The target is the transposase IS200 like protein from Methylophaga: MARLPRLVLPDQPLHIMHRGNNRQNIFENEEDMARILDDIAESRAKTDCQLHAYVVMTNHLHLLLSLKDKHELTVFMQSMTNRYVRYFNASRKRTGTIWENQWGQSV

The starting binder is a nanobody, numbered sequentially along its chain: QVQLQESGGGLVQAGGSLRLSCAASGSVSGFVYVGWYRQAPGKQRELVAVILGGGIYYADSVKGRFTISRDNAKNTVYLQMDSLRPEDTAVYYCNAIEPSDPDPSYWGQGTQVTVSS

In silico complex, binder last:
């Protein structure tokens, strides 16, 4: 399936939404909430990311962030989502993906 | 189905104030993301201020001069603009996203703000 190009403008805030497959709940308890926040913090450490605001809902999250370019956005998102899926799968003794194929973004 | 309507724009002298309103109508119970954007002729649309959940963001160019707020009972978002400058001249748009379905986002038609020197 062809994917449309994503644009990142330096120092302009980007709104990100990312959601569980089939809108399933992926943030169900305090441990999950603490873990995704840790994953966000680790992913910021890998990039020069400014996180301005966030919300974690039960089946999706929202981020308002600024990054240098598309590469740093990709590194951030891959780090955050990969870390969380490994935790989620281990905690529920499952395998496979938990995230939709693509996140939503807008400038 | 949700409709957003901006109001409160107009012509004002530099150093003056305006308050923009963005009223939501239709079957909406609230928004997780509400924001104000602006676009001057020949420029890209830029983010001015956002409420995301309990957090608030302001662009550096407006910090200390603009205040975003909302009245959930009226489904209305406000942008108080003080100490206006000619470079604040633009069409101002409001944008909102529902908690349960971030697809689609909703946009107003815009309101013109003109700041004369």
């Amino acid at each position: 399936m062809a994917r449309l190009p994503r644009l990142v403008l330096p120092d302009q805030p980007l709104h990100i939404m990312h959601r569980g497959n089939n809108r399933q709940n992926i943030f169900e308890n305090e441990e999950d909430m603490a873990r995704i926040l840790d994953d966000i913090a680790e992913s910021r450490a890998k990039t020069d990311c400014q996180l301005h605001a966030y919300v974690v809902m039960t089946n999706h999250l929202h981020l308002l962030l600024s990054l240098k370019d598309k590469h740093e956005l990709t590194v951030f998102m891959q780090s955050m989502t990969n870390r969380y899926v490994r935790y989620f799968n281990a905690s529920r003794k499952r395998t496979g993906t938990i995230w939709e194929n693509q996140w939503g973004q807008s400038v | 189905q949700v409709q957003l309507q901006e109001s409160g724009g107009g012509l004002v002298q530099a150093g003056g104030s305006l308050r923009l309103s963005c009223a939501a109508s239709g079957s909406v119970s609230g928004f997780v993301y509400v924001g104000w954007y602006r676009q001057a002729p020949g420029k890209q649309r830029e983010l001015v201020a956002v409420i995301l959940g309990g957090g608030i963001y302001y662009a550096d160019s407006v910090k200390g001069r603009f205040t975003i707020s909302r009245d959930n009972a009226k489904n209305t978002v406000y942008l108080q603009m003080d100490s206006l400058r000619p470079e604040d001249t633009a069409v101002y748009y409001c944008n909102a996203i529902e908690p349960s379905d971030p697809d689609p986002s909703y946009w107003g038609q815009g309101t013109q703000v003109t700041v004369s020197s």

All structures and binding changes here are computed, not measured.

The first variant changes binder valine 50 to alanine, glycine 54 to glutamate, tyrosine 57 to tryptophan and proline 104 to valine. Its predicted binding strength is higher than the starting design's. Trp57 covers target Pro13, His52 and Leu64, as the tyrosine did. The smaller Ala50 nearly lets go of target Leu64, which binder Leu52 now reaches. Positions 54 and 104 make no lasting contact, so repacking around that target leucine may explain the gain. This becomes the running best.

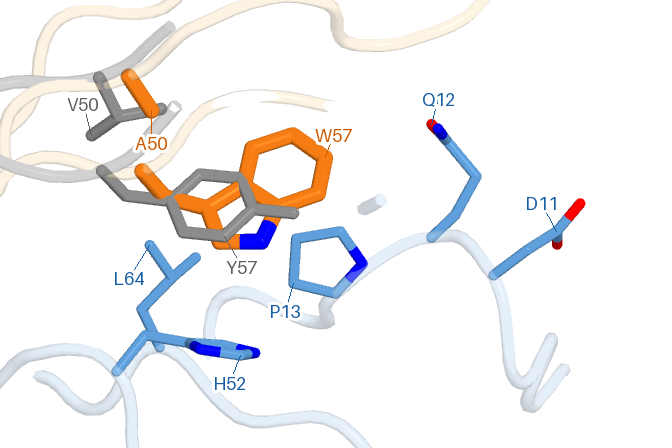
Tyrosine 57 to tryptophan and valine 50 to alanine near target Pro13, His52 and Leu64, with old side chains gray, new ones orange and target residues blue. Dashes in these pictures mark polar contacts in a single prediction; a bond that most other predictions lack is treated as absent in the text.

Next come tyrosine 33 to asparagine and aspartate 101 to proline. Per the model, binding moves sharply downward. The variant cannot be placed reliably on the target. Losing the ring against target His15, or the salt bridges to target Arg19 and Arg23, could be responsible. Neither mutation is kept.

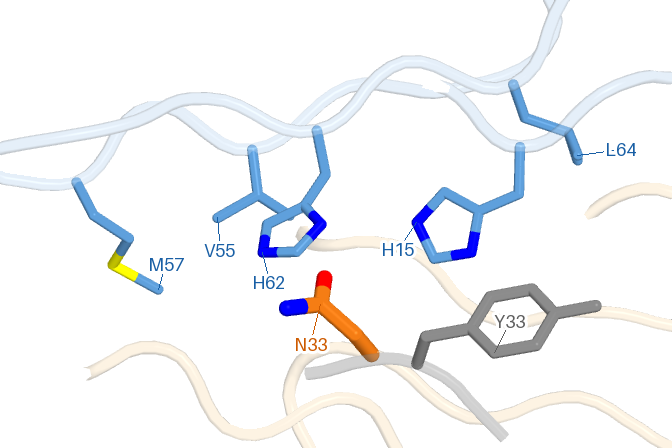
Tyrosine 33 to asparagine near target His15 and His62.

Between the running best and a variant with isoleucine 97 to arginine and proline 102 to threonine, the better predicted binder is the variant. Arg97 preserves the packing against target His15 and adds a hydrogen bond to it. That may outweigh Thr102's fainter contact with target Met17 and the loss of salt bridges to target Arg19. Both mutations carry forward.

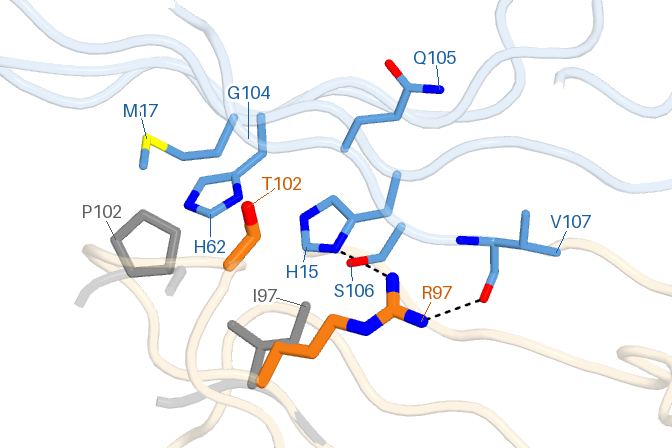
Proline 102 to threonine and isoleucine 97 to arginine near target His15 and Met17, with the old binder laid onto the new pose.

With valine 32 to asparagine, tyrosine 33 to methionine, serine 100 to asparagine and threonine 102 to serine, the modelled grip is much looser. Asn32 hydrogen-bonds to target His62 but gives up target Val55, while Met33 still lies against target His15. Trading a nonpolar contact and an aromatic ring for polar and flexible groups may be costly. The running best stands.

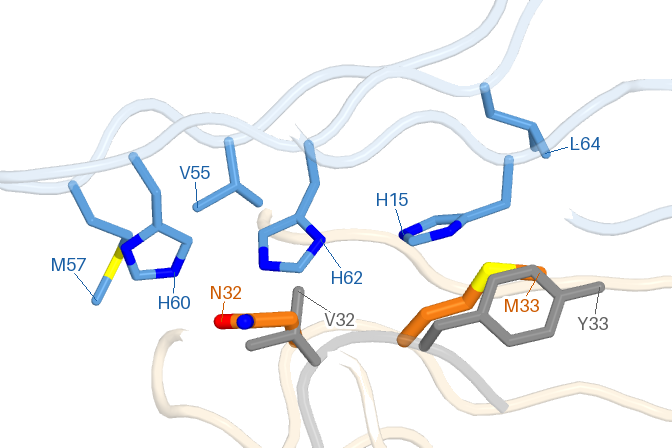
Valine 32 to asparagine and tyrosine 33 to methionine near target His15, Val55 and His62.

For tyrosine 33 to leucine, glycine 53 to asparagine, glycine 55 to glutamate and tryptophan 57 to threonine, predicted binding strength is far below the running best's. No dependable complex emerges. The rings that covered target His15, Pro13 and His52 are gone, and side chains replacing the glycines might crowd the target's strand. The variant is dropped.

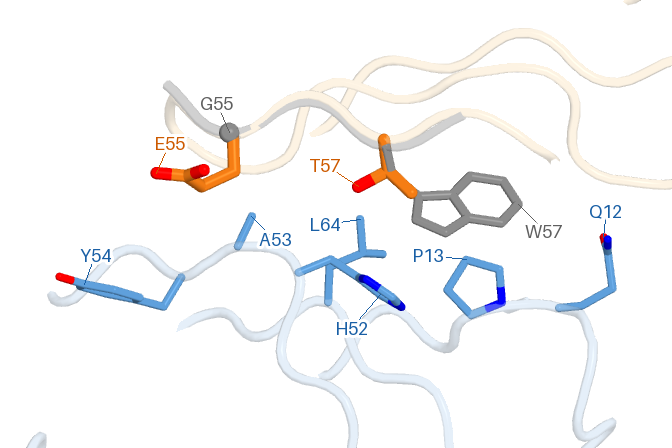
Tryptophan 57 to threonine and glycine 55 to glutamate near target Pro13, His52 and Ala53, with the variant laid onto the earlier pose.

After leucine 52 to phenylalanine, glycine 53 to alanine, glutamate 98 to valine and serine 100 to arginine, computed binding moves steeply downward. The binder's placement is uncertain. Its Leu52 had nestled among target Ala53 to Val55 and His62 to Leu64, where a rigid ring may fit poorly. Nothing carries forward.

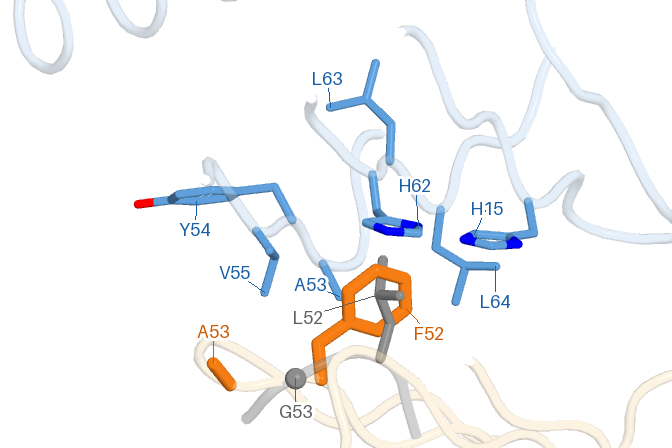
Leucine 52 to phenylalanine and glycine 53 to alanine near target Val55, His62 and Leu64.

Another variant combines tyrosine 33 to alanine, alanine 50 to histidine, arginine 97 to serine and serine 100 to threonine. The better predicted binder is the running best, which stays. Binder His50 gains packing against target Leu64, but Ala33 and Ser97 only graze target His15. Uncovering that histidine probably costs more than the new packing returns.

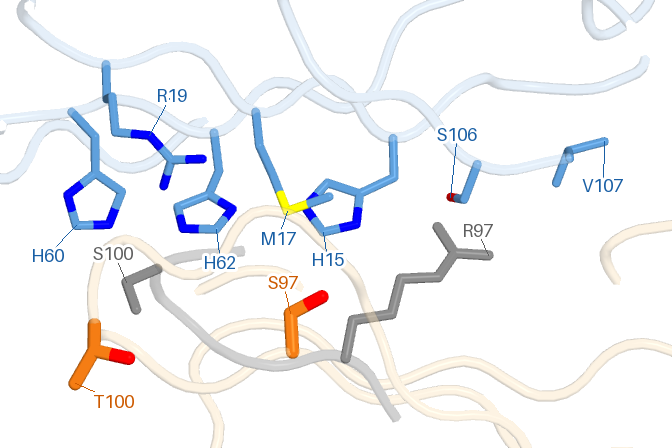
Arginine 97 to serine and serine 100 to threonine near target His15 and His60.

With proline 99 to glutamate, threonine 102 to proline and aspartate 103 to glutamine, the predicted grip is tighter. Glu99 lies along target Met57 and His60, and its backbone hydrogen bond switches from His60 to His62. Where threonine only brushed target Met17, Pro102 rests against target His15, Met17, Gly104 and Gln105. Gln103 hydrogen-bonds to the backbone of target Gln105. The binder's CDR3 loop appears better seated, and all three mutations join the running best.

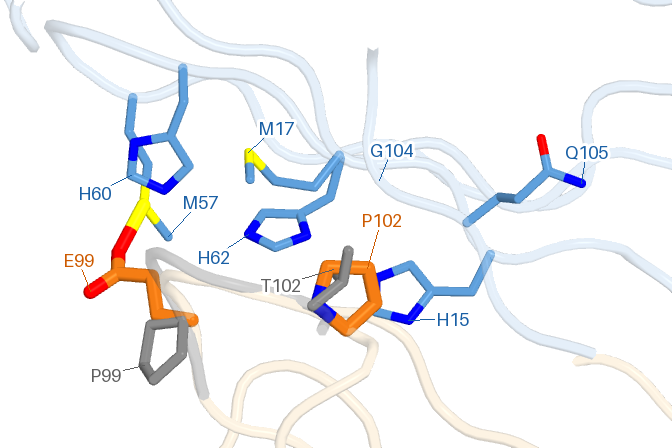
Threonine 102 to proline and proline 99 to glutamate near target Met17, Met57 and His60.

For arginine 97 to isoleucine, serine 100 to glutamate and glutamine 103 to aspartate, predicted binding strength seems about level with the running best, which is retained. The binder shifts, and Ile97 keeps packing against target His15 but lacks arginine's hydrogen bonds. Asp103 forms salt bridges with target Arg19 and Arg23, which may compensate.

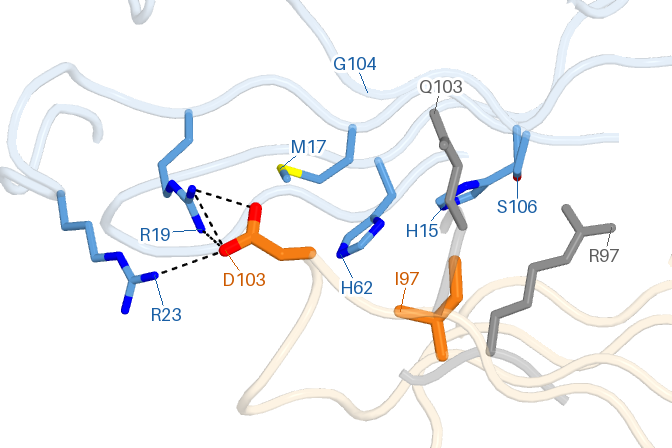
Arginine 97 to isoleucine and glutamine 103 to aspartate near target His15, Arg19 and Arg23.

After tyrosine 33 to lysine, leucine 52 to isoleucine, glycine 53 to alanine and glutamate 99 to valine, modelled binding falls far below the running best. There is no trustworthy structure to explain why, though the mutations replace side chains that covered target His15, Met57 and Leu64. They are discarded.

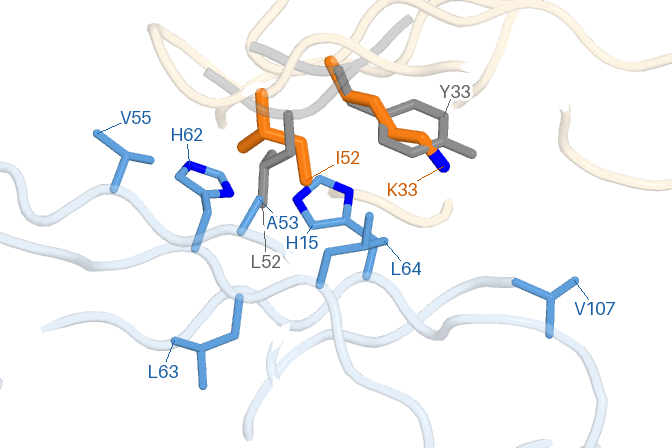
Leucine 52 to isoleucine and tyrosine 33 to lysine near target His15 and Leu64.

Against a variant with valine 32 to asparagine, arginine 97 to serine and proline 102 to threonine, the running best is predicted to bind better and remains. In a shifted pose, Asn32 again loses target Val55, Ser97 hardly reaches target His15, and Thr102 moves over to target Arg19 and His60. New hydrogen bonds from Asn32 and Thr102 apparently do not repay the losses.

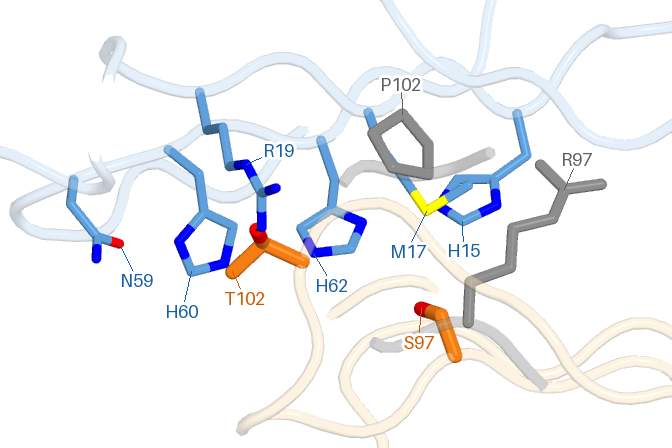
Proline 102 to threonine and arginine 97 to serine near target His15, Arg19 and His60, with the old binder laid onto the new pose.

With tyrosine 33 to serine, leucine 52 to tyrosine, proline 102 to glutamine and glutamine 103 to tyrosine, the expected grip is far looser. The binder shifts, and Tyr52 makes broad contact, even hydrogen-bonding to the backbone of target Leu63. However, Ser33 and Gln102 both abandon target His15, a plausible cause of the drop. The variant is set aside.

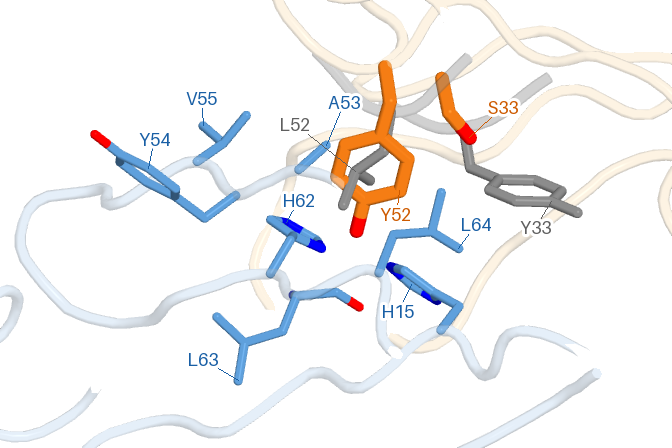
Leucine 52 to tyrosine and tyrosine 33 to serine near target His15 and Leu63.

For glycine 53 to serine, arginine 97 to lysine and serine 100 to alanine, computed binding strength is much lower than for the running best. Lys97 keeps the charge and the hydrogen bond to target Ser106, but not those to target His15 and Val107. Ser53 presses against target Val55 and may displace binder Leu52, which loses target His15, His62 and Leu63. None of the mutations is kept.

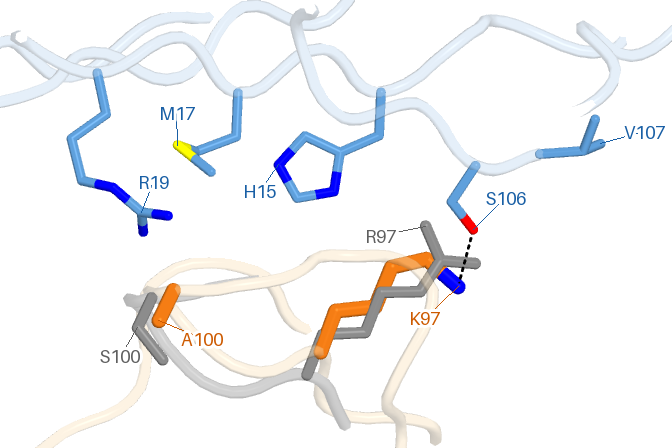
Arginine 97 to lysine and serine 100 to alanine near target His15, Arg19 and Ser106.

After valine 32 to alanine, leucine 52 to isoleucine and glutamate 99 to aspartate, predicted binding moves strongly downward. Ala32 loses target Val55, Asp99 loses target Met57, and Ile52 retains only target Leu64. The mutations are chemically conservative, which suggests that length and branching matter here. The running best holds.

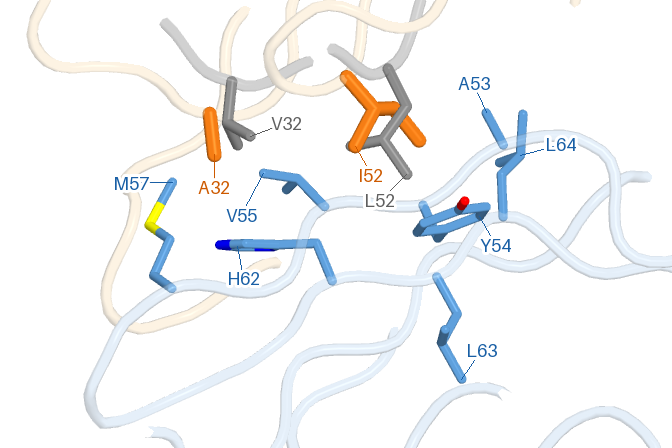
Leucine 52 to isoleucine and valine 32 to alanine near target Val55, His62 and Leu64.

Of the running best and a variant with tyrosine 33 to arginine, leucine 52 to tyrosine and arginine 97 to glutamine, the better predicted binder is by far the running best. The variant finds no convincing bound position and is dropped. All three original residues touched target His15, so disruption there is a reasonable guess.

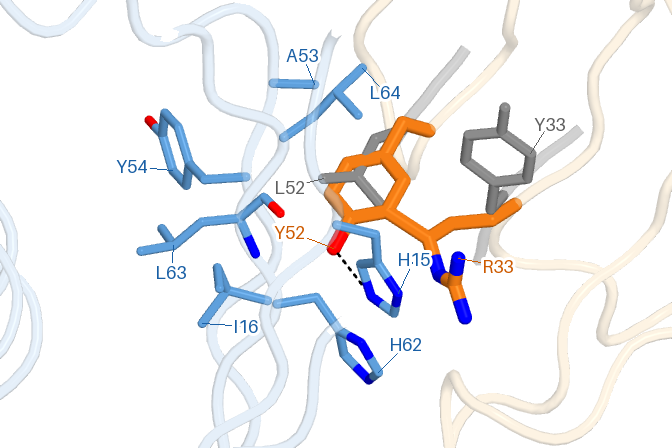
Leucine 52 to tyrosine and tyrosine 33 to arginine near target His15 and His62.

With glycine 55 to phenylalanine, arginine 97 to histidine, serine 100 to aspartate and proline 102 to glycine, the modelled grip is looser. Phe55 gains packing against target Ala53 and Tyr54 as the binder shifts. But His97 lacks arginine's hydrogen bonds to target His15 and Val107, Asp100 loses the backbone bond to target Arg19, and Gly102 gives up proline's packing. These losses likely dominate, and the variant is not kept.

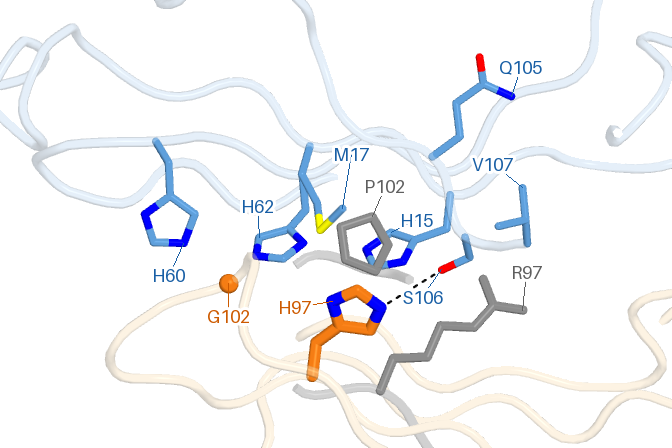
Arginine 97 to histidine and proline 102 to glycine near target His15, Met17 and Ser106.

The overall best design carries valine 50 to alanine, glycine 54 to glutamate, tyrosine 57 to tryptophan, isoleucine 97 to arginine, proline 99 to glutamate, aspartate 103 to glutamine and proline 104 to valine. It is predicted to bind far better than the start, with a confidently modelled interface: QVQLQESGGGLVQAGGSLRLSCAASGSVSGFVYVGWYRQAPGKQRELVAAILGEGIWYADSVKGRFTISRDNAKNTVYLQMDSLRPEDTAVYYCNAREESDPQVSYWGQGTQVTVSS

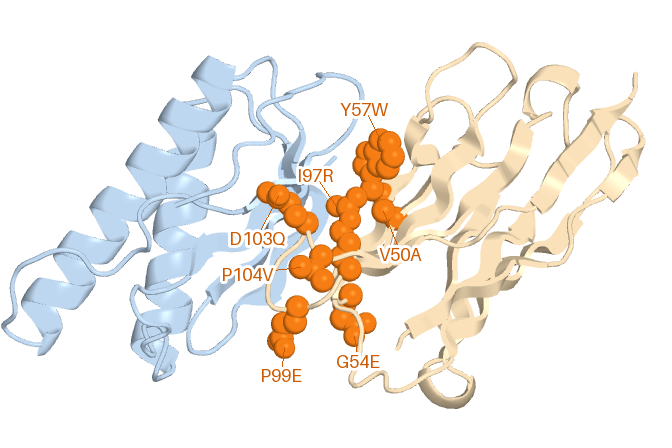
The final complex, with the target pale blue, the binder pale orange and side chains that differ from the start as orange spheres.

Because mutations always come in groups, preferences at single positions are inferences. The predictions favor surrounding target His15 with binder side chains: an aromatic Tyr33, a snug Leu52, a compact Pro102 and a long Arg97 that also hydrogen-bonds to target Ser106 and Val107. Isoleucine at 97 does about as well in a variant whose Asp103 pairs with target arginines.

Around this core, they favor a nonpolar Val32 against target Val55 and His62, and a broad Trp57 over target Pro13 and His52. Binder Glu99 supplies the length to reach target Met57, while binder Gln103 and Tyr37 hydrogen-bond to the target's backbone. They disfavor variants that replace binder Tyr33, reshape Leu52, add a side chain at Gly53, make position 32 smaller or polar, or shorten position 97 to serine, even when new contacts appear elsewhere.